Substitutions in a minibinder against a GatB/YqeY domain protein

The target is a GatB/YqeY domain-containing protein from unclassified Chloroflexota.

Target sequence: MRSHPRAASARRPSGASARREPIQVATLKERLEADLRTAMKAQDATRRDTLRLILAGVHNVEVEKQSSSLADADVVGVLQKQAKMRREAMETMSSRPEIVAREKSELVVIESYLPTQLSRDAIADRARAAIAAVGAKSPADQGKVMQRLMPEMRGQADGKVVASVVGELLAKGGA

Starting minibinder: MRKPRKKRPRKPYTPEQEEEEDAFFDALNEAHVKGQYLLQKNGATEDDSDALFNIADDIEDAFLDKLDKM

Backbone model:
Amino acid sequence: MRSHPRAASARRPSGASARREPIQVATLKERLEADLRTAMKAQDATRRDTLRLILAGVHNVEVEKQSSSLADADVVGVLQKQAKMRREAMETMSSRPEIVAREKSELVVIESYLPTQLSRDAIADRARAAIAAVGAKSPADQGKVMQRLMPEMRGQADGKVVASVVGELLAKGGA
Amino acid sequence: MRKPRKKRPRKPYTPEQEEEEDAFFDALNEAHVKGQYLLQKNGATEDDSDALFNIADDIEDAFLDKLDKM
């Protein structure tokens, strides 16, 4: 099957000057769009339908932000939300194996676009380094630690989990 | 309810056919994505979403039937 790079298409002159970013690798949204075409050509109905629902979620955020161009982090947020929805559906419908199987197959597709998630221990290691770097000594410093830590954690860990780990470490270390 | 969909025999396309296929898929997907958003915004059911998926499949098949015969 012939591949057709989407990034080259995104650089076509259009009436709207559709270039949204400097010359770079394809955006995550562009990857999703290219993979949708690939899934259609491969007649992979599960992947195709899942990608269409992901892109509908991306469109919803584009409308909400009044932007035709989302940063990859926003697209990761859409993917994370949709993965959470599938996990919750699998729990809620656990007595219905046909529903669980469908949700699981969609979840596999969604998770293939997410960065490998850090374990709680890996988060704790990074949090300890950030605590040391800013000189944090107590739970009152949690915001300062999070401000330092979250840029490197983006897309690799849930902010609520990171905050939990940071709070735990600060409580143990500075009571 | 989603309709069953038969797999199409896959044949090689010329570069021109590939460009037309890509352009058509992009247009269809854009319309479908916006349609799903508008359905959800207006309280549509899973059945409504399935109906839109079925319509998209029918449109795709009609286009590919024509492209295959070129």

Every structure here is a computed model, and every binding outcome is a prediction rather than a measurement.

1. We alter the starting binder, our first reference, by Asp22→Val. Its predicted grip on the target loosens greatly. Asp22, in the binder's first helix, forms a salt bridge with target Lys41, which valine cannot do. That charge pair probably matters, although the variant has no reliable pose to inspect. We keep the reference.

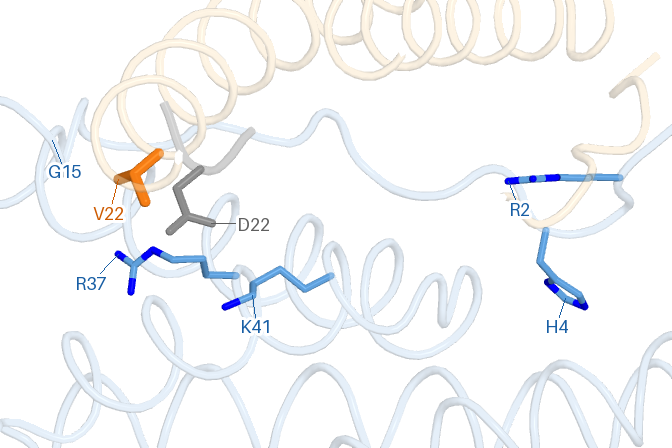
Asp22→Val with target residues including Arg37 and Lys41; in the close-ups, the old side chain is gray, the new one orange and the target's residues blue. In every panel, a dashed line is a polar contact in that particular model; the text goes by what most predictions agree on, which may be fewer bonds.

2. Now note Asp26→Leu, Tyr37→Arg and Glu60→Phe, which together are expected to weaken the complex severely. In the reference, Asp26 pairs with target Arg37, Tyr37 lies against target His59, Asn60 and Val63, and Glu60 only grazes the target. The variant's placement is uncertain, and we cannot single out a culprit. We keep none of them.

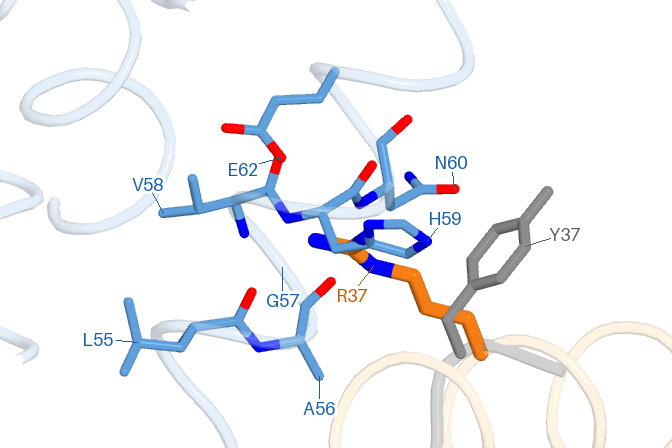
Tyr37→Arg, with the variant laid onto the earlier design's pose, near target Ala56, His59 and Asn60.

3. For Arg8→Met, Glu18→Arg and Tyr37→Phe, the computed result is far weaker binding, again without a trustworthy pose. The reference's Arg8 has a backbone hydrogen bond with target Gln43, and its Glu18 pairs with target Lys41. Reversing that charge could cause repulsion, but the other substitutions, including the loss of tyrosine's hydroxyl, may contribute. The reference stands.

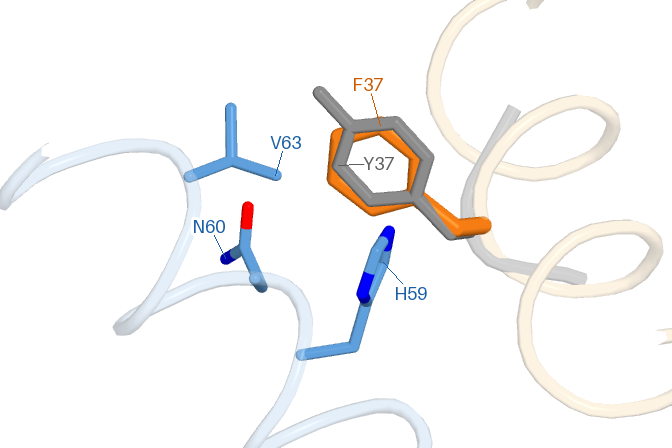
Tyr37→Phe beside target His59, Asn60 and Val63.

4. With His32→Phe in the first helix, affinity will probably increase. Both rings rest against target Arg52, but the less polar phenyl ring may suit arginine's flat guanidinium group and aliphatic stem better. Binder Gln36 also comes to touch target Ala56, and binder Gln40 gains a hydrogen bond to target Asn60. This becomes the reference.

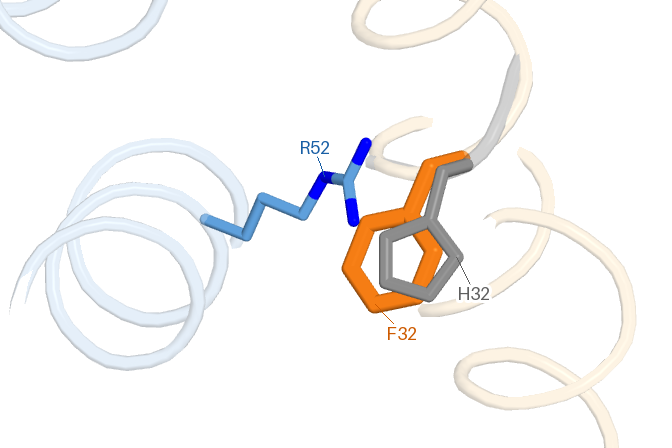
His32→Phe next to target Arg52.

5. Carrying Phe25→Asp, the binder forms a stronger predicted interaction than the reference does. Phenylalanine in this first-helix position touches target Met40 and Lys41, whereas aspartate touches only Met40. The contacts alone do not explain the gain, but a small acid plausibly suits the positive charge of nearby target Arg37 and Lys41. We carry Asp25 forward.

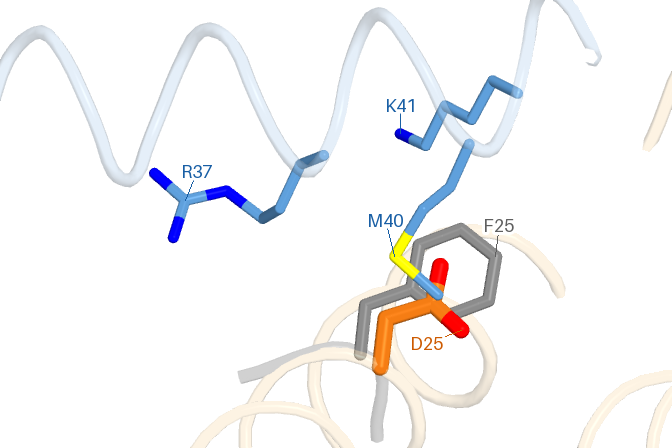
Phe25→Asp with target Arg37, Met40 and Lys41.

6. With Phe53→Val, the modelled binder holds the target less firmly. From the second helix, phenylalanine reaches target Asp49, Arg52 and Leu53, while valine reaches only Asp49. It seems too short for this patch, and a new salt bridge between binder Asp50 and target Arg102 does not compensate. Phe53 stays.

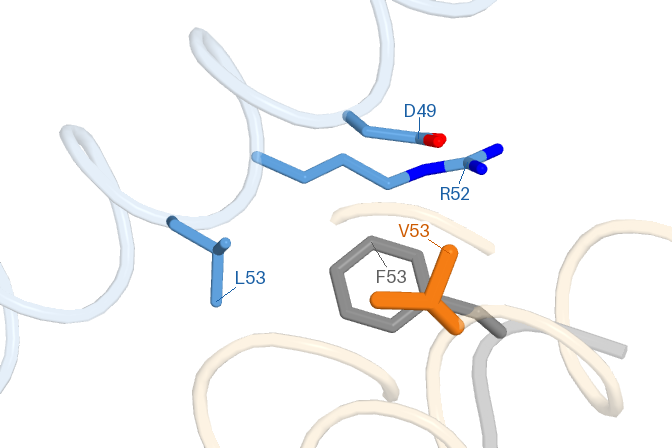
Phe53→Val facing target Asp49, Arg52 and Leu53.

7. We alter the binder by Ala23→Glu, and its predicted grip stays about as it was. Although position 23 is in the first helix, neither side chain makes lasting contact with the target, so the added charge presumably has little to act on. We retain alanine.

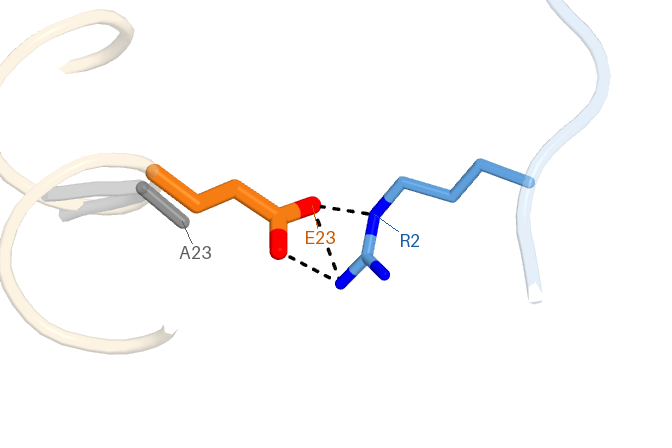
Ala23→Glu, shown with target Arg2.

8. Consider Gln36→Leu, Glu46→Leu and Phe53→Tyr, which are expected to weaken the complex. Position 36 trades target Ala56 for target Leu53, and position 46 loses its faint contact with target Arg102. Tyr53 hydrogen-bonds to the backbone of target Asp49 but gives up packing against target Arg52 and Leu53. That exchange may be costly, though we cannot separate the substitutions. The reference is unchanged.

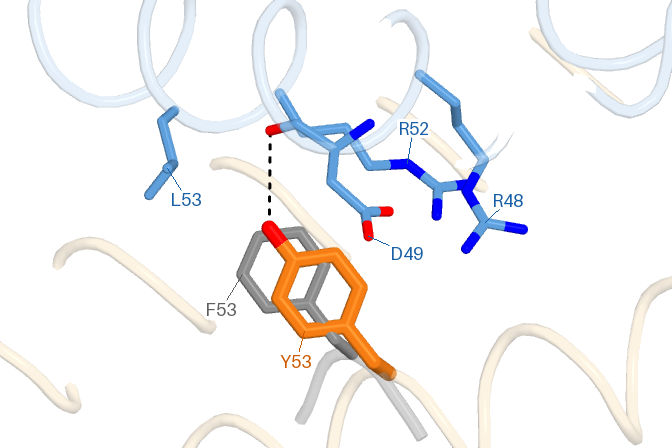
Phe53→Tyr with target Arg48, Asp49, Arg52 and Leu53.

9. For Glu60→Gln, we compute essentially unaltered binding. Glutamate, in the second helix, just brushes target Met40, and glutamine settles more fully against it. Neither the charge nor the closer contact appears to matter much, and we keep Glu60.

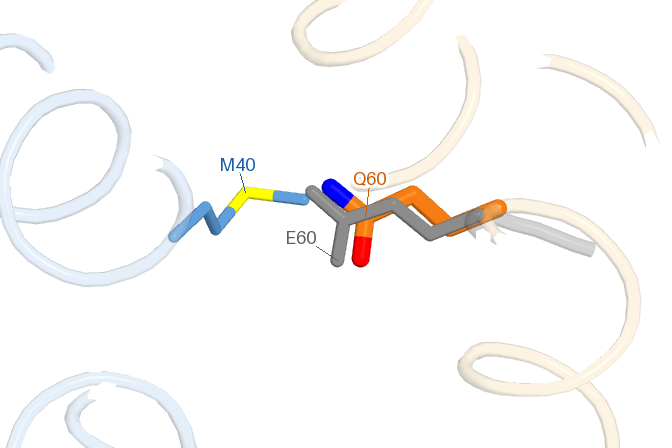
Glu60→Gln beside target Met40.

10. In the case of Arg8→Gln, affinity will probably fall sharply. This residue, in the binder's N-terminal loop, keeps its backbone hydrogen bond with target Gln43, and binder Arg10 even gains contact with target Lys41. The contacts therefore leave the loss unexplained. Arginine's charge or length may help position the loop, and we retain it.

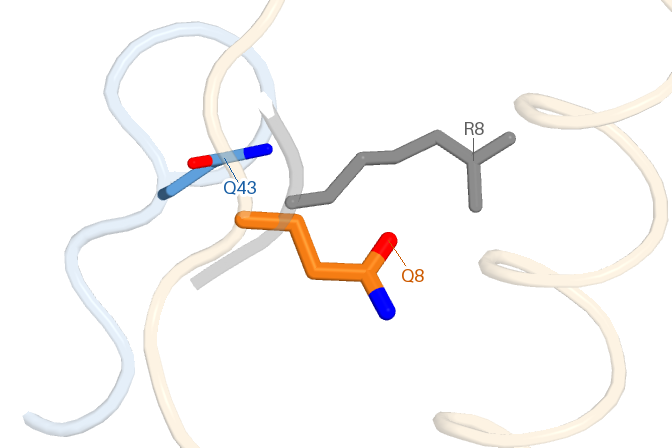
Arg8→Gln next to target Gln43.

11. Carrying Glu60→Ala, the binder forms a predicted interaction that roughly matches the reference's. The light touch on target Met40 disappears, as does binder Tyr37's contact with target Asn60. Together with the glutamine variant, this suggests that the binder's position 60 contributes little. We stay with the reference.

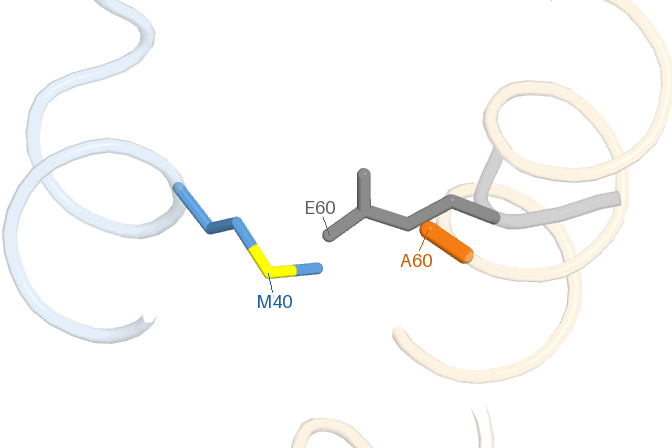
Glu60→Ala, shown with target Met40.

12. With Asp25→Ile, the modelled binder holds the target far less firmly. Isoleucine extends the contact from target Met40 to Arg37 and Lys41 as well, and binder Arg10 approaches the like charge of Lys41. Like phenylalanine, it puts an uncharged, greasy group beside basic residues. Complementary charge seems to count for more here than extra packing, so Asp25 stays.

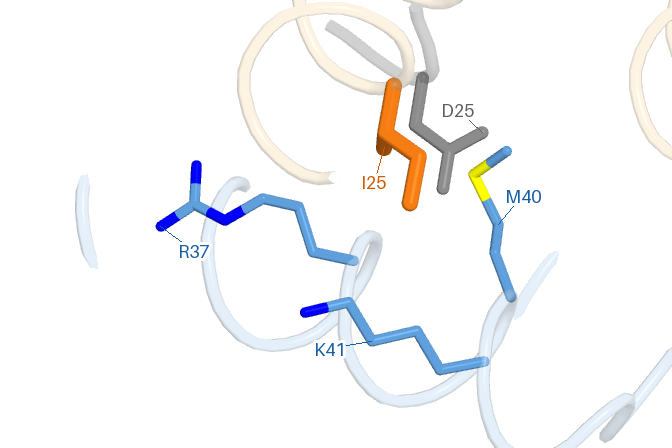
Asp25→Ile with target Arg37, Met40 and Lys41.

13. We alter the binder by Gln40→Ser, and its predicted grip is about the same. Glutamine, late in the first helix, hydrogen-bonds to target Asn60, while the shorter serine has no persistent partner. The bond appears dispensable, perhaps because water can replace it. We keep Gln40.

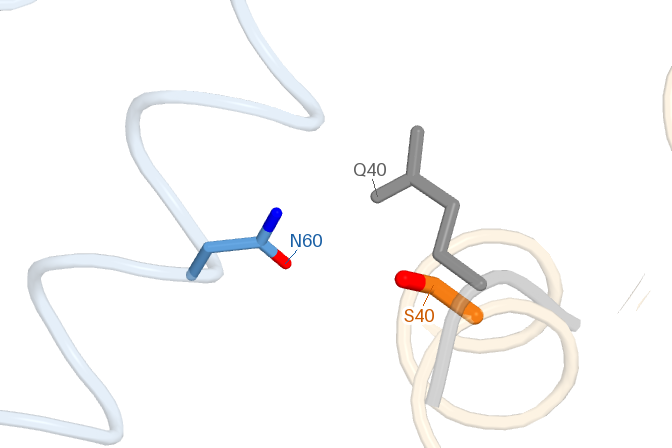
Gln40→Ser near target Asn60.

14. Note the reversal Phe32→His, which is expected to weaken the complex. Histidine still lies against target Arg52, but binder Val33 shifts from target His59 toward Arg52, and binder Gln36 leaves target Ala56. This agrees with variant 4 and suggests that phenylalanine helps seat the neighbouring turn of helix. Phe32 remains.

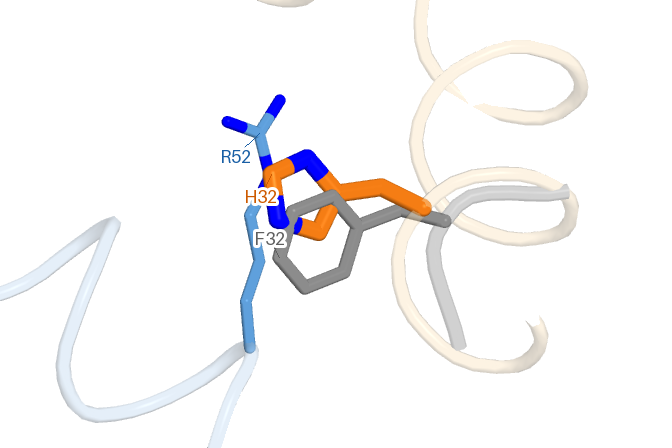
Phe32→His against target Arg52.

15. For Lys7→Arg, Ser49→Thr and Phe53→Leu together, we compute tighter binding. Arg7 keeps the loop's contact with target Gln43 and adds a hydrogen bond to the backbone of target Ala42. Thr49 skims target Leu53, where serine had no stable contact. The binder's new leucine covers target Asp49, Arg52 and Leu53, as phenylalanine did. This variant alone cannot apportion the credit, and we take the whole set into the reference.

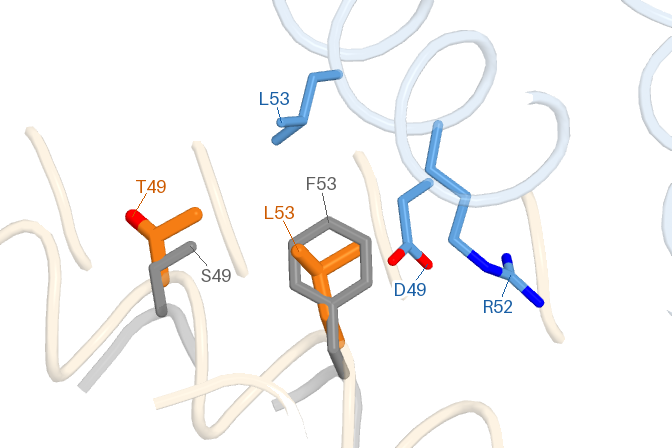
Phe53→Leu and Ser49→Thr with target Asp49, Arg52 and Leu53.

16. If we make Leu53→Phe on its own, affinity will probably decrease. The ring touches the same target residues, but binder Arg2 loses its salt bridge with target Glu106, and binder Gln40 loses its bond to target Asn60. So leucine itself helps in this background. We can infer that it has the reach valine lacks without the bulk of a ring, and we keep it.

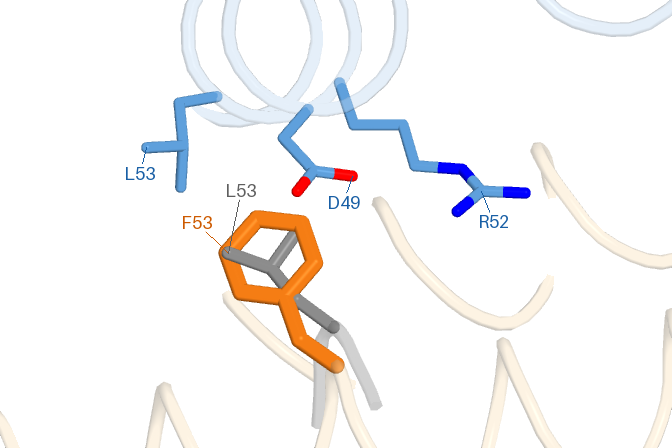
Leu53→Phe facing target Asp49, Arg52 and Leu53.

17. Carrying Arg7→Lys, Asp25→Phe and Phe32→Glu, the binder forms a weaker predicted interaction than the reference does. Lys7 bonds to the backbone of target Gln43 instead of Ala42, and Phe25 again touches target Met40 and Lys41. Glu32 lies against target Arg52 without forming a salt bridge, while binder Val33 loses target Ala56 and His59. The result fits our earlier findings at positions 25 and 32 but isolates neither. The reference stands.

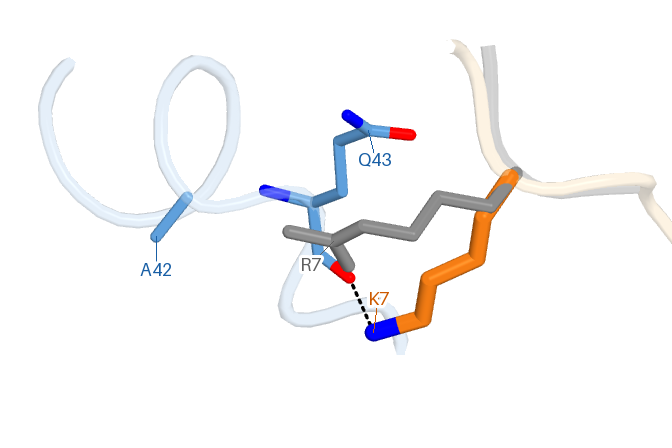
Arg7→Lys beside target Ala42 and Gln43.

18. With Gln40→Asp, the modelled binder holds the target about as firmly. Aspartate preserves the hydrogen bond to target Asn60, and binder Tyr37 regains contact with that residue. As the serine variant suggested, this position seems tolerant of different polar side chains. We retain glutamine.

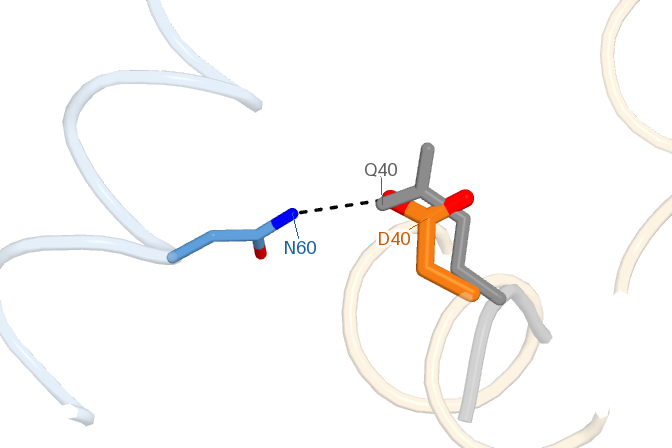
Gln40→Asp next to target Asn60.

The best design overall is variant 15, which carries Lys7→Arg, Phe25→Asp, His32→Phe, Ser49→Thr and Phe53→Leu. It is predicted to bind far better than the starting design, and its interface is modelled with confidence.

Final sequence: MRKPRKRRPRKPYTPEQEEEEDAFDDALNEAFVKGQYLLQKNGATEDDTDALLNIADDIEDAFLDKLDKM

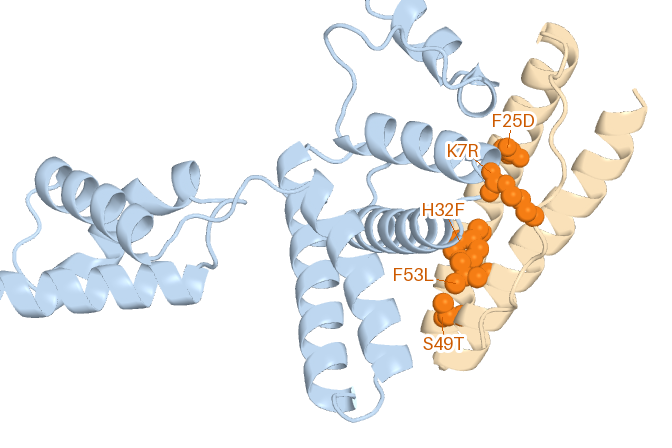
The whole final complex, with the target pale blue, the binder pale orange and the side chains that differ from the start as orange spheres.

So what does this target want? The predictions favor acids along the binder's first helix, facing target Arg37 and Lys41. Asp22 and Asp25 have direct support, while Asp26 forms a salt bridge but was never changed alone. Around target Arg52, they favor nonpolar side chains of the right shape, with phenylalanine at binder position 32 and leucine at 53. In the loop by target Ala42 and Gln43, they favor keeping Arg8; Arg7 adds a hydrogen bond whose separate value is unknown.

The model also has binder Asn29 bonding to target Arg52, binder Val33 and Tyr37 covering the target helix from Leu55 to Val63, binder Asp57 pairing with target Arg48, and binder Arg2 pairing with target Asp49 and Glu106. None of these was tested in isolation. Binder positions 23, 40 and 60 tolerate the single substitutions tried.

The predictions argue against hydrophobic replacements for the binder's aspartates at 22 and 25, against glutamine at 8, against histidine at 32, and against either a short side chain or an aromatic ring at 53. On this target, they favor matching charge and shape over simply adding contacts.